The target was an ArnR1-like winged helix-turn-helix domain-containing protein from Chlamydiota, possibly a single domain of it. The binding site was mainly helical, with an adjoining loop.

Target sequence: MTQKAMTKDEIFVLKLYELAMQSGTPYGQIDCLEIAKAIGQNTKGAQVIARDLAQANFIKKAEVNKVYLTDHGLKLVSQIVEQQQKS

Starting nanobody (VHH), numbered sequentially along the chain: QVQLVESGGGVVQPGRSLRLSCAASGSLSGILDMGWYRQAPGKQRELVASIFTGSGSTNYADSVKGRFTISRDNSKNTMYLQMNSLKPEDTAVYYCYAHRVIPLGGGGVSEFDYWGQGTQVTVSS

Here is the predicted structure of the unmutated complex.
């Protein structure tokens, strides 16, 4: 209960990082539906989150529902993790 | 600069346990992910287990789930891999790994991958 609440966007981008690192690069292309399942969002919810993150240049869309972090997105991941460690 | 030093490898019989340690030193801020990879002769290096430093979330390769446990002792900057019920297929060189990200001005980052020298684990009768 006592925690710093994360937005749905922040949860999405952290999970994208975690999944991308399983293939050895933080810029790995990950199926948006896989991210949705991992964070408990339905398909439409995940698509809205991905759209907003892409508009902010934190991710880019690739063919057939895949997304990947930009450098700006990886910077956001680093900042979120740093904030979590302060709590 | 991050330095990673593994220890705890050895030769054991099937069914026995080993505990690997990875001591981290240097500039440890910005490490987002740490873990263990292994490479068996003639195979590609593969992820064994990882831990995300933000949430503490862990991931395991299917071949080790239920047998291996990754953990960290933040007070000693040390990561561990407890390997139980070892099988001949677990024979490999095990590498400690960390991914570090440093934000730059202007929206960019510098990211760095650090690897230990590896420690041999051999499981044979």
């Amino acid at each position: 209960m006592t925690q710093k609440a994360m937005t749905k966007d922040e949860i999405f981008v952290l999970k994208l990082y975690e999944l991308a690192m399983q293939s050895g690069t933080p810029y790995g292309q990950i199926d948006c539906l896989e991210i949705a399942k991992a964070i408990g969002q339905n398909t439409k919810g995940a698509q809205v989150i991905a759209r907003d993150l892409a508009q902010a240049n934190f991710i880019k869309k690739a063919e057939v529902n895949k997304v990947y972090l930009t450098d700006h997105g990886l910077k956001l991941v680093s900042q979120i993790v740093e904030q979590q460690q302060k709590s | 600069q991050v330095q990673l030093v593994e220890s705890g490898g050895g030769v054991v019989q099937p069914g026995r346990s080993l505990r690997l340690s990875c001591a981290a030193s240097g500039s440890l801020s910005g490490i987002l992910d740490m873990g263990w990879y292994r490479q068996a002769p003639g195979k590609q290096r593969e992820l064994v287990a990882s831990i995300f430093t933000g949430s503490g979330s862990t991931n395991y390769a299917d071949s080790v789930k239920g047998r291996f446990t990754i953990s960290r002792d933040n007070s000693k900057n040390t990561m561990y891999l407890q390997m139980n019920s070892l099988k001949p297929e677990d024979t490999a060189v095990y590498y400690c790994y960390a991914h570090r990200v440093i934000p730059l001005g202007g929206g960019g980052v510098s990211e760095f991958d650090y690897w230990g020298q590896g420690t041999q684990v051999t499981v044979s009768s």

On the target, the site included the helical residues Tyr17, Glu18, Met21, Gln22, Leu74, Lys75, Ser78 and Val81, and Pro26 in the loop. All structures and changes in binding were computed, not measured. Each variant was built on and compared with the reference, the best design up to that point. Mutated positions belong to the nanobody.

With Phe52Lys in CDR2, predicted binding came out far weaker than for the reference, here the starting design. The phenylalanine had packed against target Leu14, Tyr17, Glu18 and Val81, whereas the variant could not be placed reliably. A flexible, charged chain was probably a poor substitute for a ring on this largely hydrophobic patch, even with a glutamate nearby.

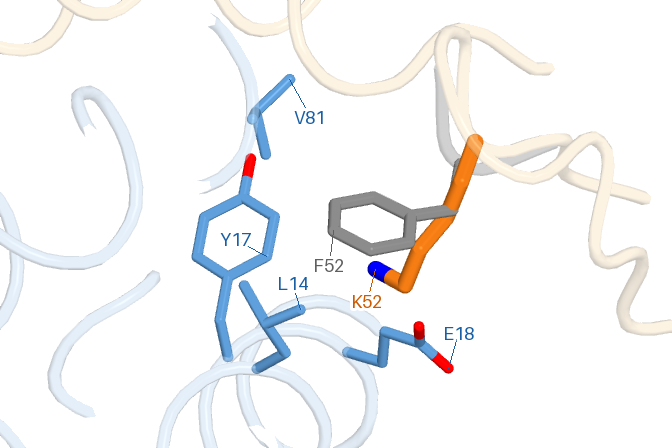
Phe52Lys laid onto the earlier design's pose near target Leu14, Tyr17, Glu18 and Val81, with the old side chain gray, the new one orange and target residues blue. Throughout, dashed lines are the polar contacts of just the one model drawn; the discussion ignores those that don't recur across predictions.

For Leu32Tyr in CDR1, computed binding to the target was much lower. The leucine had rested against target Tyr17, Ser78 and Val81, and no dependable pose emerged with tyrosine. The space between these residues may have been too confined for a rigid ring with a polar tip.

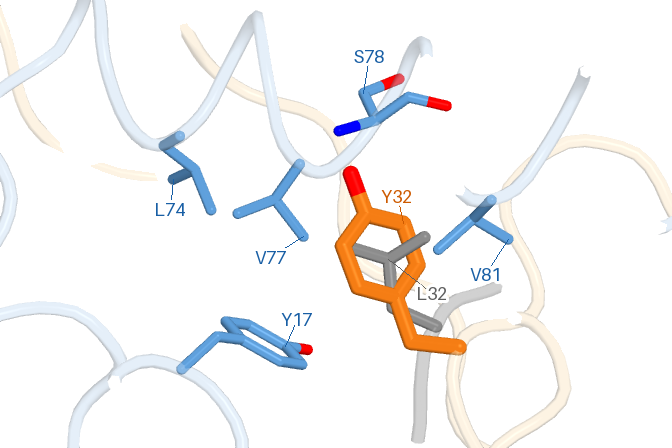
Leu32Tyr with target Tyr17, Leu74, Val77, Ser78 and Val81.

Lys in place of Arg at CDR3 position 100 (Arg100Lys) improved predicted binding. Neither side chain touched the target consistently and both are positively charged, so the contacts did not explain the gain. This variant became the reference.

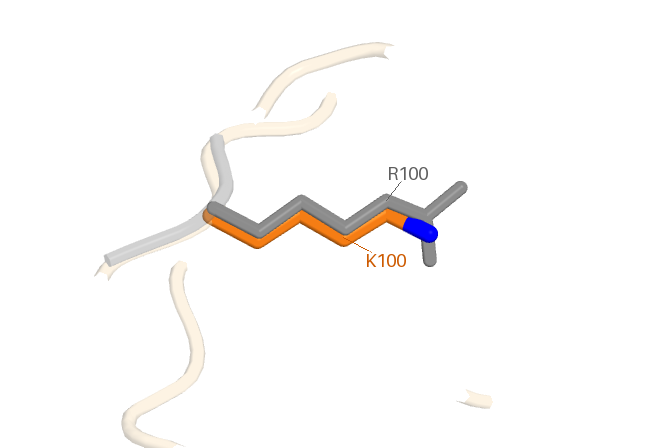
Arg100Lys, with no target residue close enough to be drawn.

Asn59Gln in CDR2 gave a large loss of predicted affinity. The asparagine had hydrogen-bonded to target Gln22, while the longer glutamine only packed against it. Nanobody Asp33, Leu47 and Val109 also lost contact with target Tyr17, Gln22 and Asp71, respectively. The extra methylene may have unsettled the wider fit.

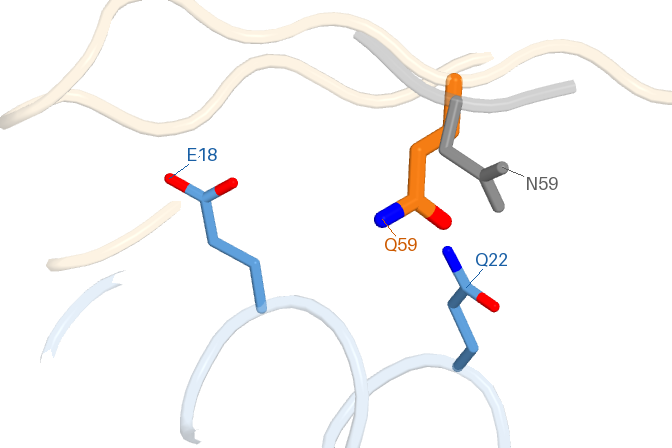
Asn59Gln with target Glu18 and Gln22.

Next to the reference, the CDR3 variant Tyr97Ser was predicted to bind about equally well. The tyrosine had only grazed target Met21, and serine made no lasting contact. Nanobody Phe52 gained packing on Met21, and Asp33 and Glu111 formed hydrogen bonds to target Tyr17 and Tyr27, respectively, while Val109 left target Asp71. These changes may have balanced out, and Tyr97 was retained.

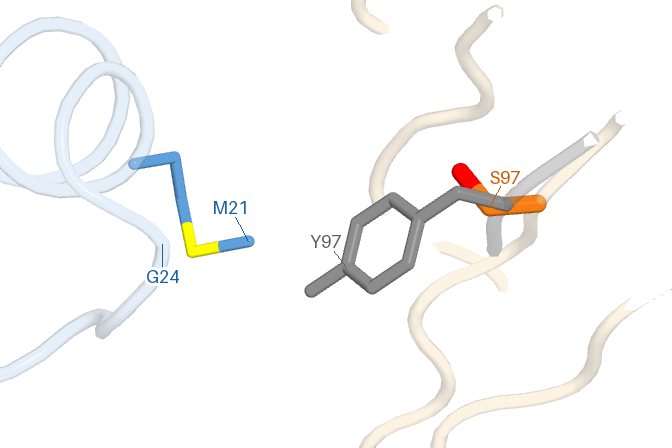
Tyr97Ser with target Met21 and Gly24.

With Gly54Asn in CDR2, binding was expected to decrease sharply. Asparagine packed against target Val81 and Gln84, which glycine had only brushed, and nanobody Asp33 gained a hydrogen bond to target Tyr17. However, nanobody Leu32 and Val109 separated from target Ser78 and Asp71, respectively. A side chain here may have displaced the binder or strained a turn suited to glycine.

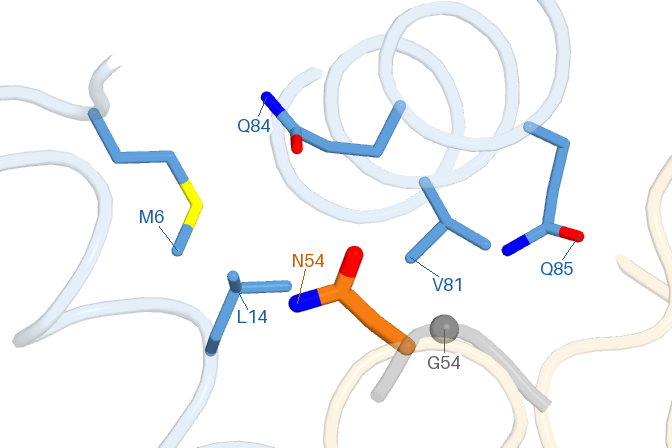
Gly54Asn with target Met6, Leu14, Val81, Gln84 and Gln85.

With Leu104Asp in CDR3, modelled binding came out stronger, and this variant became the reference. The backbone of Leu104 had hydrogen-bonded to target Lys75, whereas aspartate hardly reached that residue, so the contacts did not account for the gain. Aspartate might have suited a solvent-exposed position or felt a distant attraction to the lysine, but no salt bridge was seen.

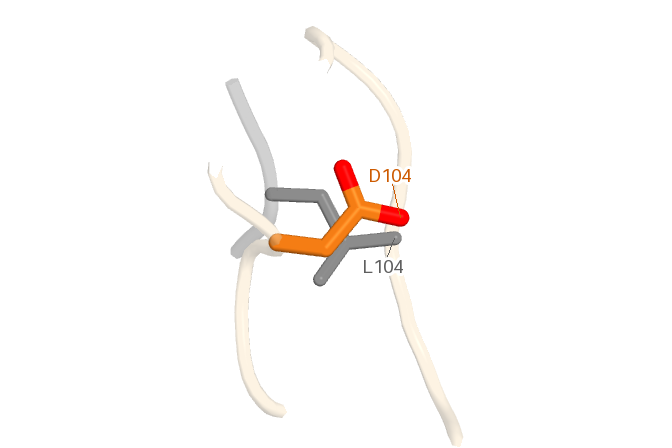
Leu104Asp, with no target residue near enough to be shown.

For Asn59Gln on this new reference, predicted binding was lower. This time glutamine kept the hydrogen bond and packing with target Gln22 and also bonded to the backbone of target Glu18. Nanobody Asp33 gained a hydrogen bond to target Tyr17, while Val109 again left target Asp71. Loss of the Gln22 bond therefore could not explain both glutamine results, and the shorter amide may simply have fitted better.

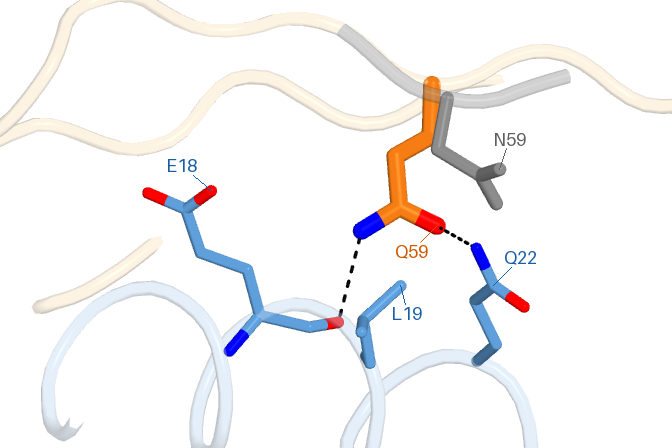
Asn59Gln with target Glu18, Leu19 and Gln22.

Gly54Asn, applied to the same reference, greatly reduced predicted binding. Asparagine again packed on target Val81 and Gln84, and the Leu32 and Val109 contacts with target Ser78 and Asp71 were again lost. New hydrogen bonds, from nanobody Asp33, the Val101 backbone and Glu111 to target Tyr17, Ser78 and Tyr27, respectively, did not compensate. Added contacts thus did not guarantee a better design.

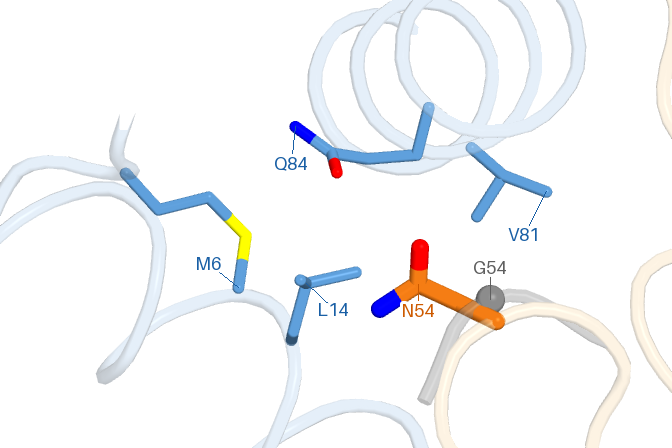
Gly54Asn with target Met6, Leu14, Val81 and Gln84.

Pro103Val in CDR3 brought a steep loss of predicted affinity. The proline had lain against target Lys75, and the valine variant yielded no trustworthy pose. Since valine is similarly sized and nonpolar, the likelier cause was loss of the backbone restraint with which proline shapes a loop.

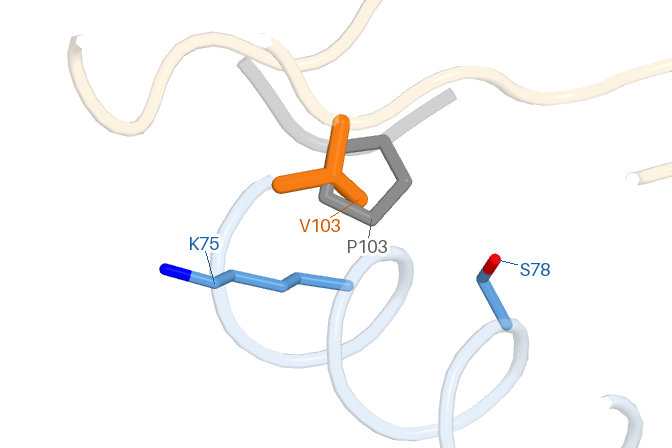
Pro103Val with target Lys75 and Ser78.

Next to the reference, the Tyr97Leu variant was predicted to bind far worse. Tyrosine packed on target Met21 in this reference, but with leucine the binding mode was uncertain. Serine had been tolerated earlier, so loss of the ring alone was an unlikely explanation. The branched side chain may have fitted poorly at the base of CDR3.

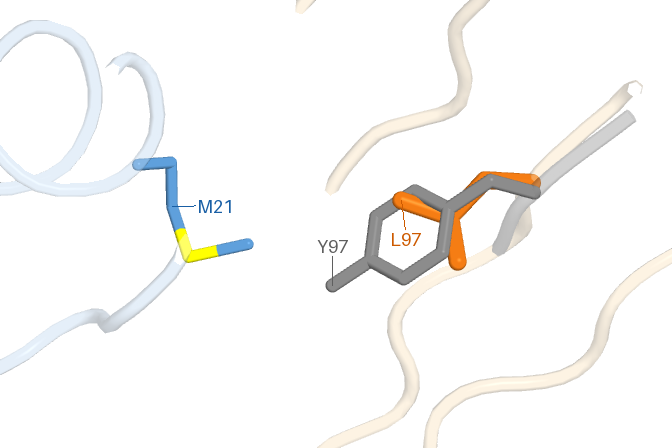
Tyr97Leu with target Met21.

With Asp33Ala in CDR1, binding was expected to increase. Both residues packed against target Tyr17. Alanine plausibly preserved that contact without the cost of partly burying a carboxylate beside an aromatic ring. The mutation was carried forward with Arg100Lys and Leu104Asp.

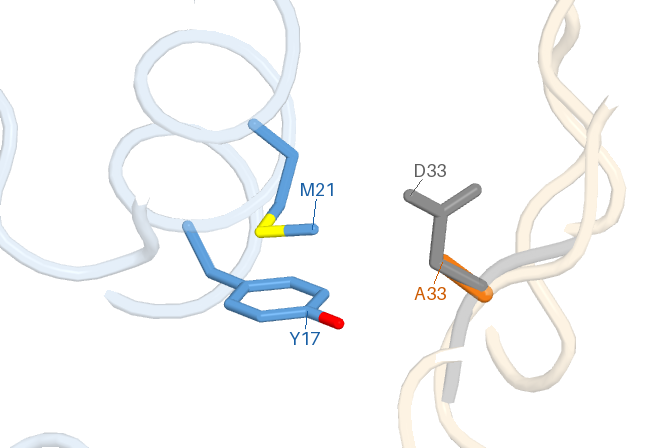
Asp33Ala with target Tyr17 and Met21.

With Ala33Val, computed binding came out weaker than for the reference. Valine reached target Met21 as well as Tyr17, but nanobody Phe52 lost its packing on Met21 and Ser57 lost its hydrogen bond to target Glu18. The larger side chain appeared to crowd CDR2, suggesting that this position favored small size as well as nonpolar character.

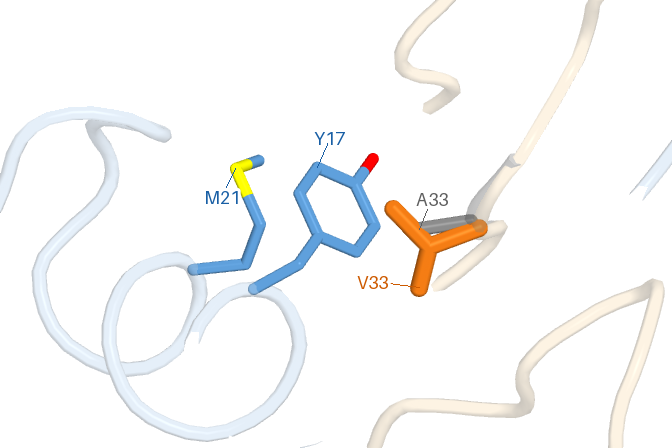
Ala33Val with target Tyr17 and Met21.

For Leu32Met, predicted binding held steady, and leucine was kept. Methionine preserved the contacts with target Tyr17, Ser78 and Val81 and added Val77. Nanobody Glu111 gained packing on target Leu74, while Ala33 lost it on Tyr17. A flexible nonpolar chain seemed able to adapt to this space where tyrosine had not.

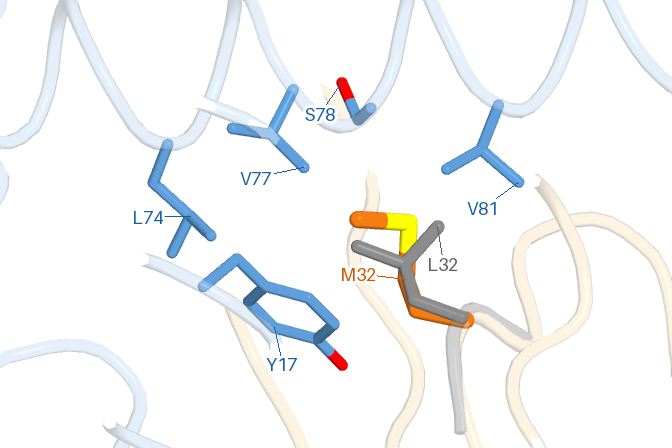
Leu32Met with target Tyr17, Leu74, Val77, Ser78 and Val81.

Val109Ala in CDR3 did essentially nothing to predicted binding and was not adopted. Alanine still packed on target Leu74 and Lys75 but gave up the valine's contact with Asp71. That contact was probably minor, and so an unlikely cause of the earlier losses it had accompanied.

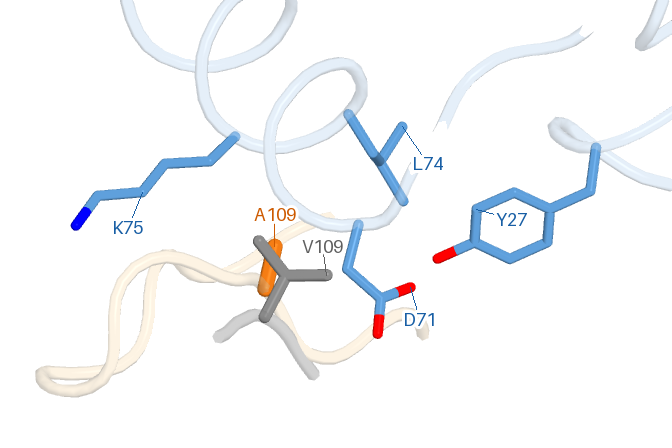
Val109Ala with target Tyr27, Asp71, Leu74 and Lys75.

Ser57Arg in CDR2 left predicted affinity at parity, and the reference was unchanged. Arginine replaced the serine's hydrogen bond to target Glu18 with a salt bridge, and the nanobody Gly106 backbone gained a hydrogen bond to target Lys75. The new positive charge also lay close to target Lys15, and repulsion may have cancelled the benefit.

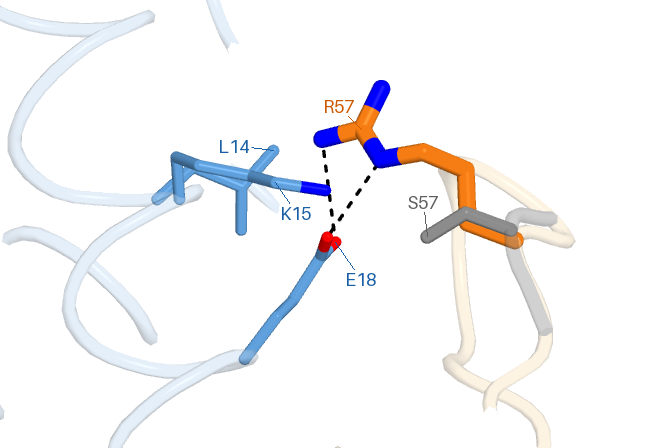
Ser57Arg with target Leu14, Lys15 and Glu18.

Next to the reference, the Phe52Thr variant was predicted to bind much worse. Phenylalanine had spanned target Tyr17, Glu18 and Met21, whereas threonine touched only Glu18, and neighboring nanobody Thr53 came away from target Val81 and Gln85. Together with the lysine result, this suggested a need for a broad hydrophobic side chain.

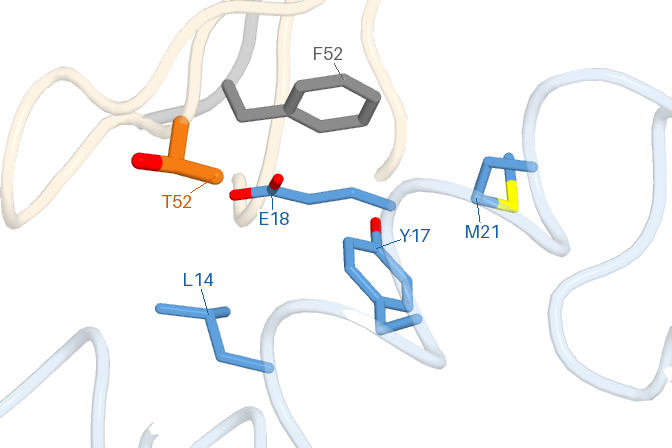
Phe52Thr with target Leu14, Tyr17, Glu18 and Met21.

The best design overall carried Asp33Ala, Arg100Lys and Leu104Asp. It was predicted to bind far more strongly than the starting nanobody, with a confidently modelled interface.

Final sequence: QVQLVESGGGVVQPGRSLRLSCAASGSLSGILAMGWYRQAPGKQRELVASIFTGSGSTNYADSVKGRFTISRDNSKNTMYLQMNSLKPEDTAVYYCYAHKVIPDGGGGVSEFDYWGQGTQVTVSS

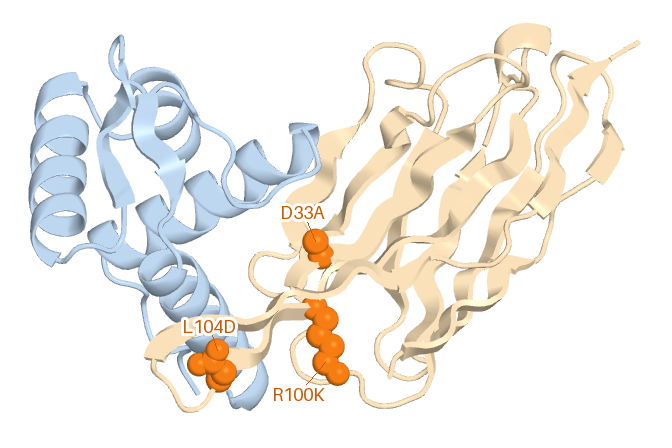
The final complex, with the target pale blue, the binder pale orange and side chains that differ from the start as orange spheres.

The predictions favored close nonpolar packing around target Tyr17, Met21 and Val81, using an aromatic ring at nanobody position 52, leucine or methionine at 32, and a small alanine at 33. Along the polar edge, they favored asparagine at 59 beside target Gln22 and accepted serine or arginine at 57 opposite target Glu18. In CDR3, they favored proline at 103 against target Lys75, with valine or alanine at 109 and tyrosine or serine at 97. Lys100 and Asp104 were preferred despite little or no direct contact. Nanobody His99, hydrogen-bonded to target Tyr17, and Val101, against target Leu74 and Ser78, also contributed contacts but were not varied.

The predictions argued against lysine or threonine at 52, leucine at 97, replacing Pro103 with valine or Gly54 with asparagine, and extra bulk from tyrosine at 32, valine at 33 or glutamine at 59. Overall, they favored side chains that preserved the existing fit over larger ones that merely added contacts.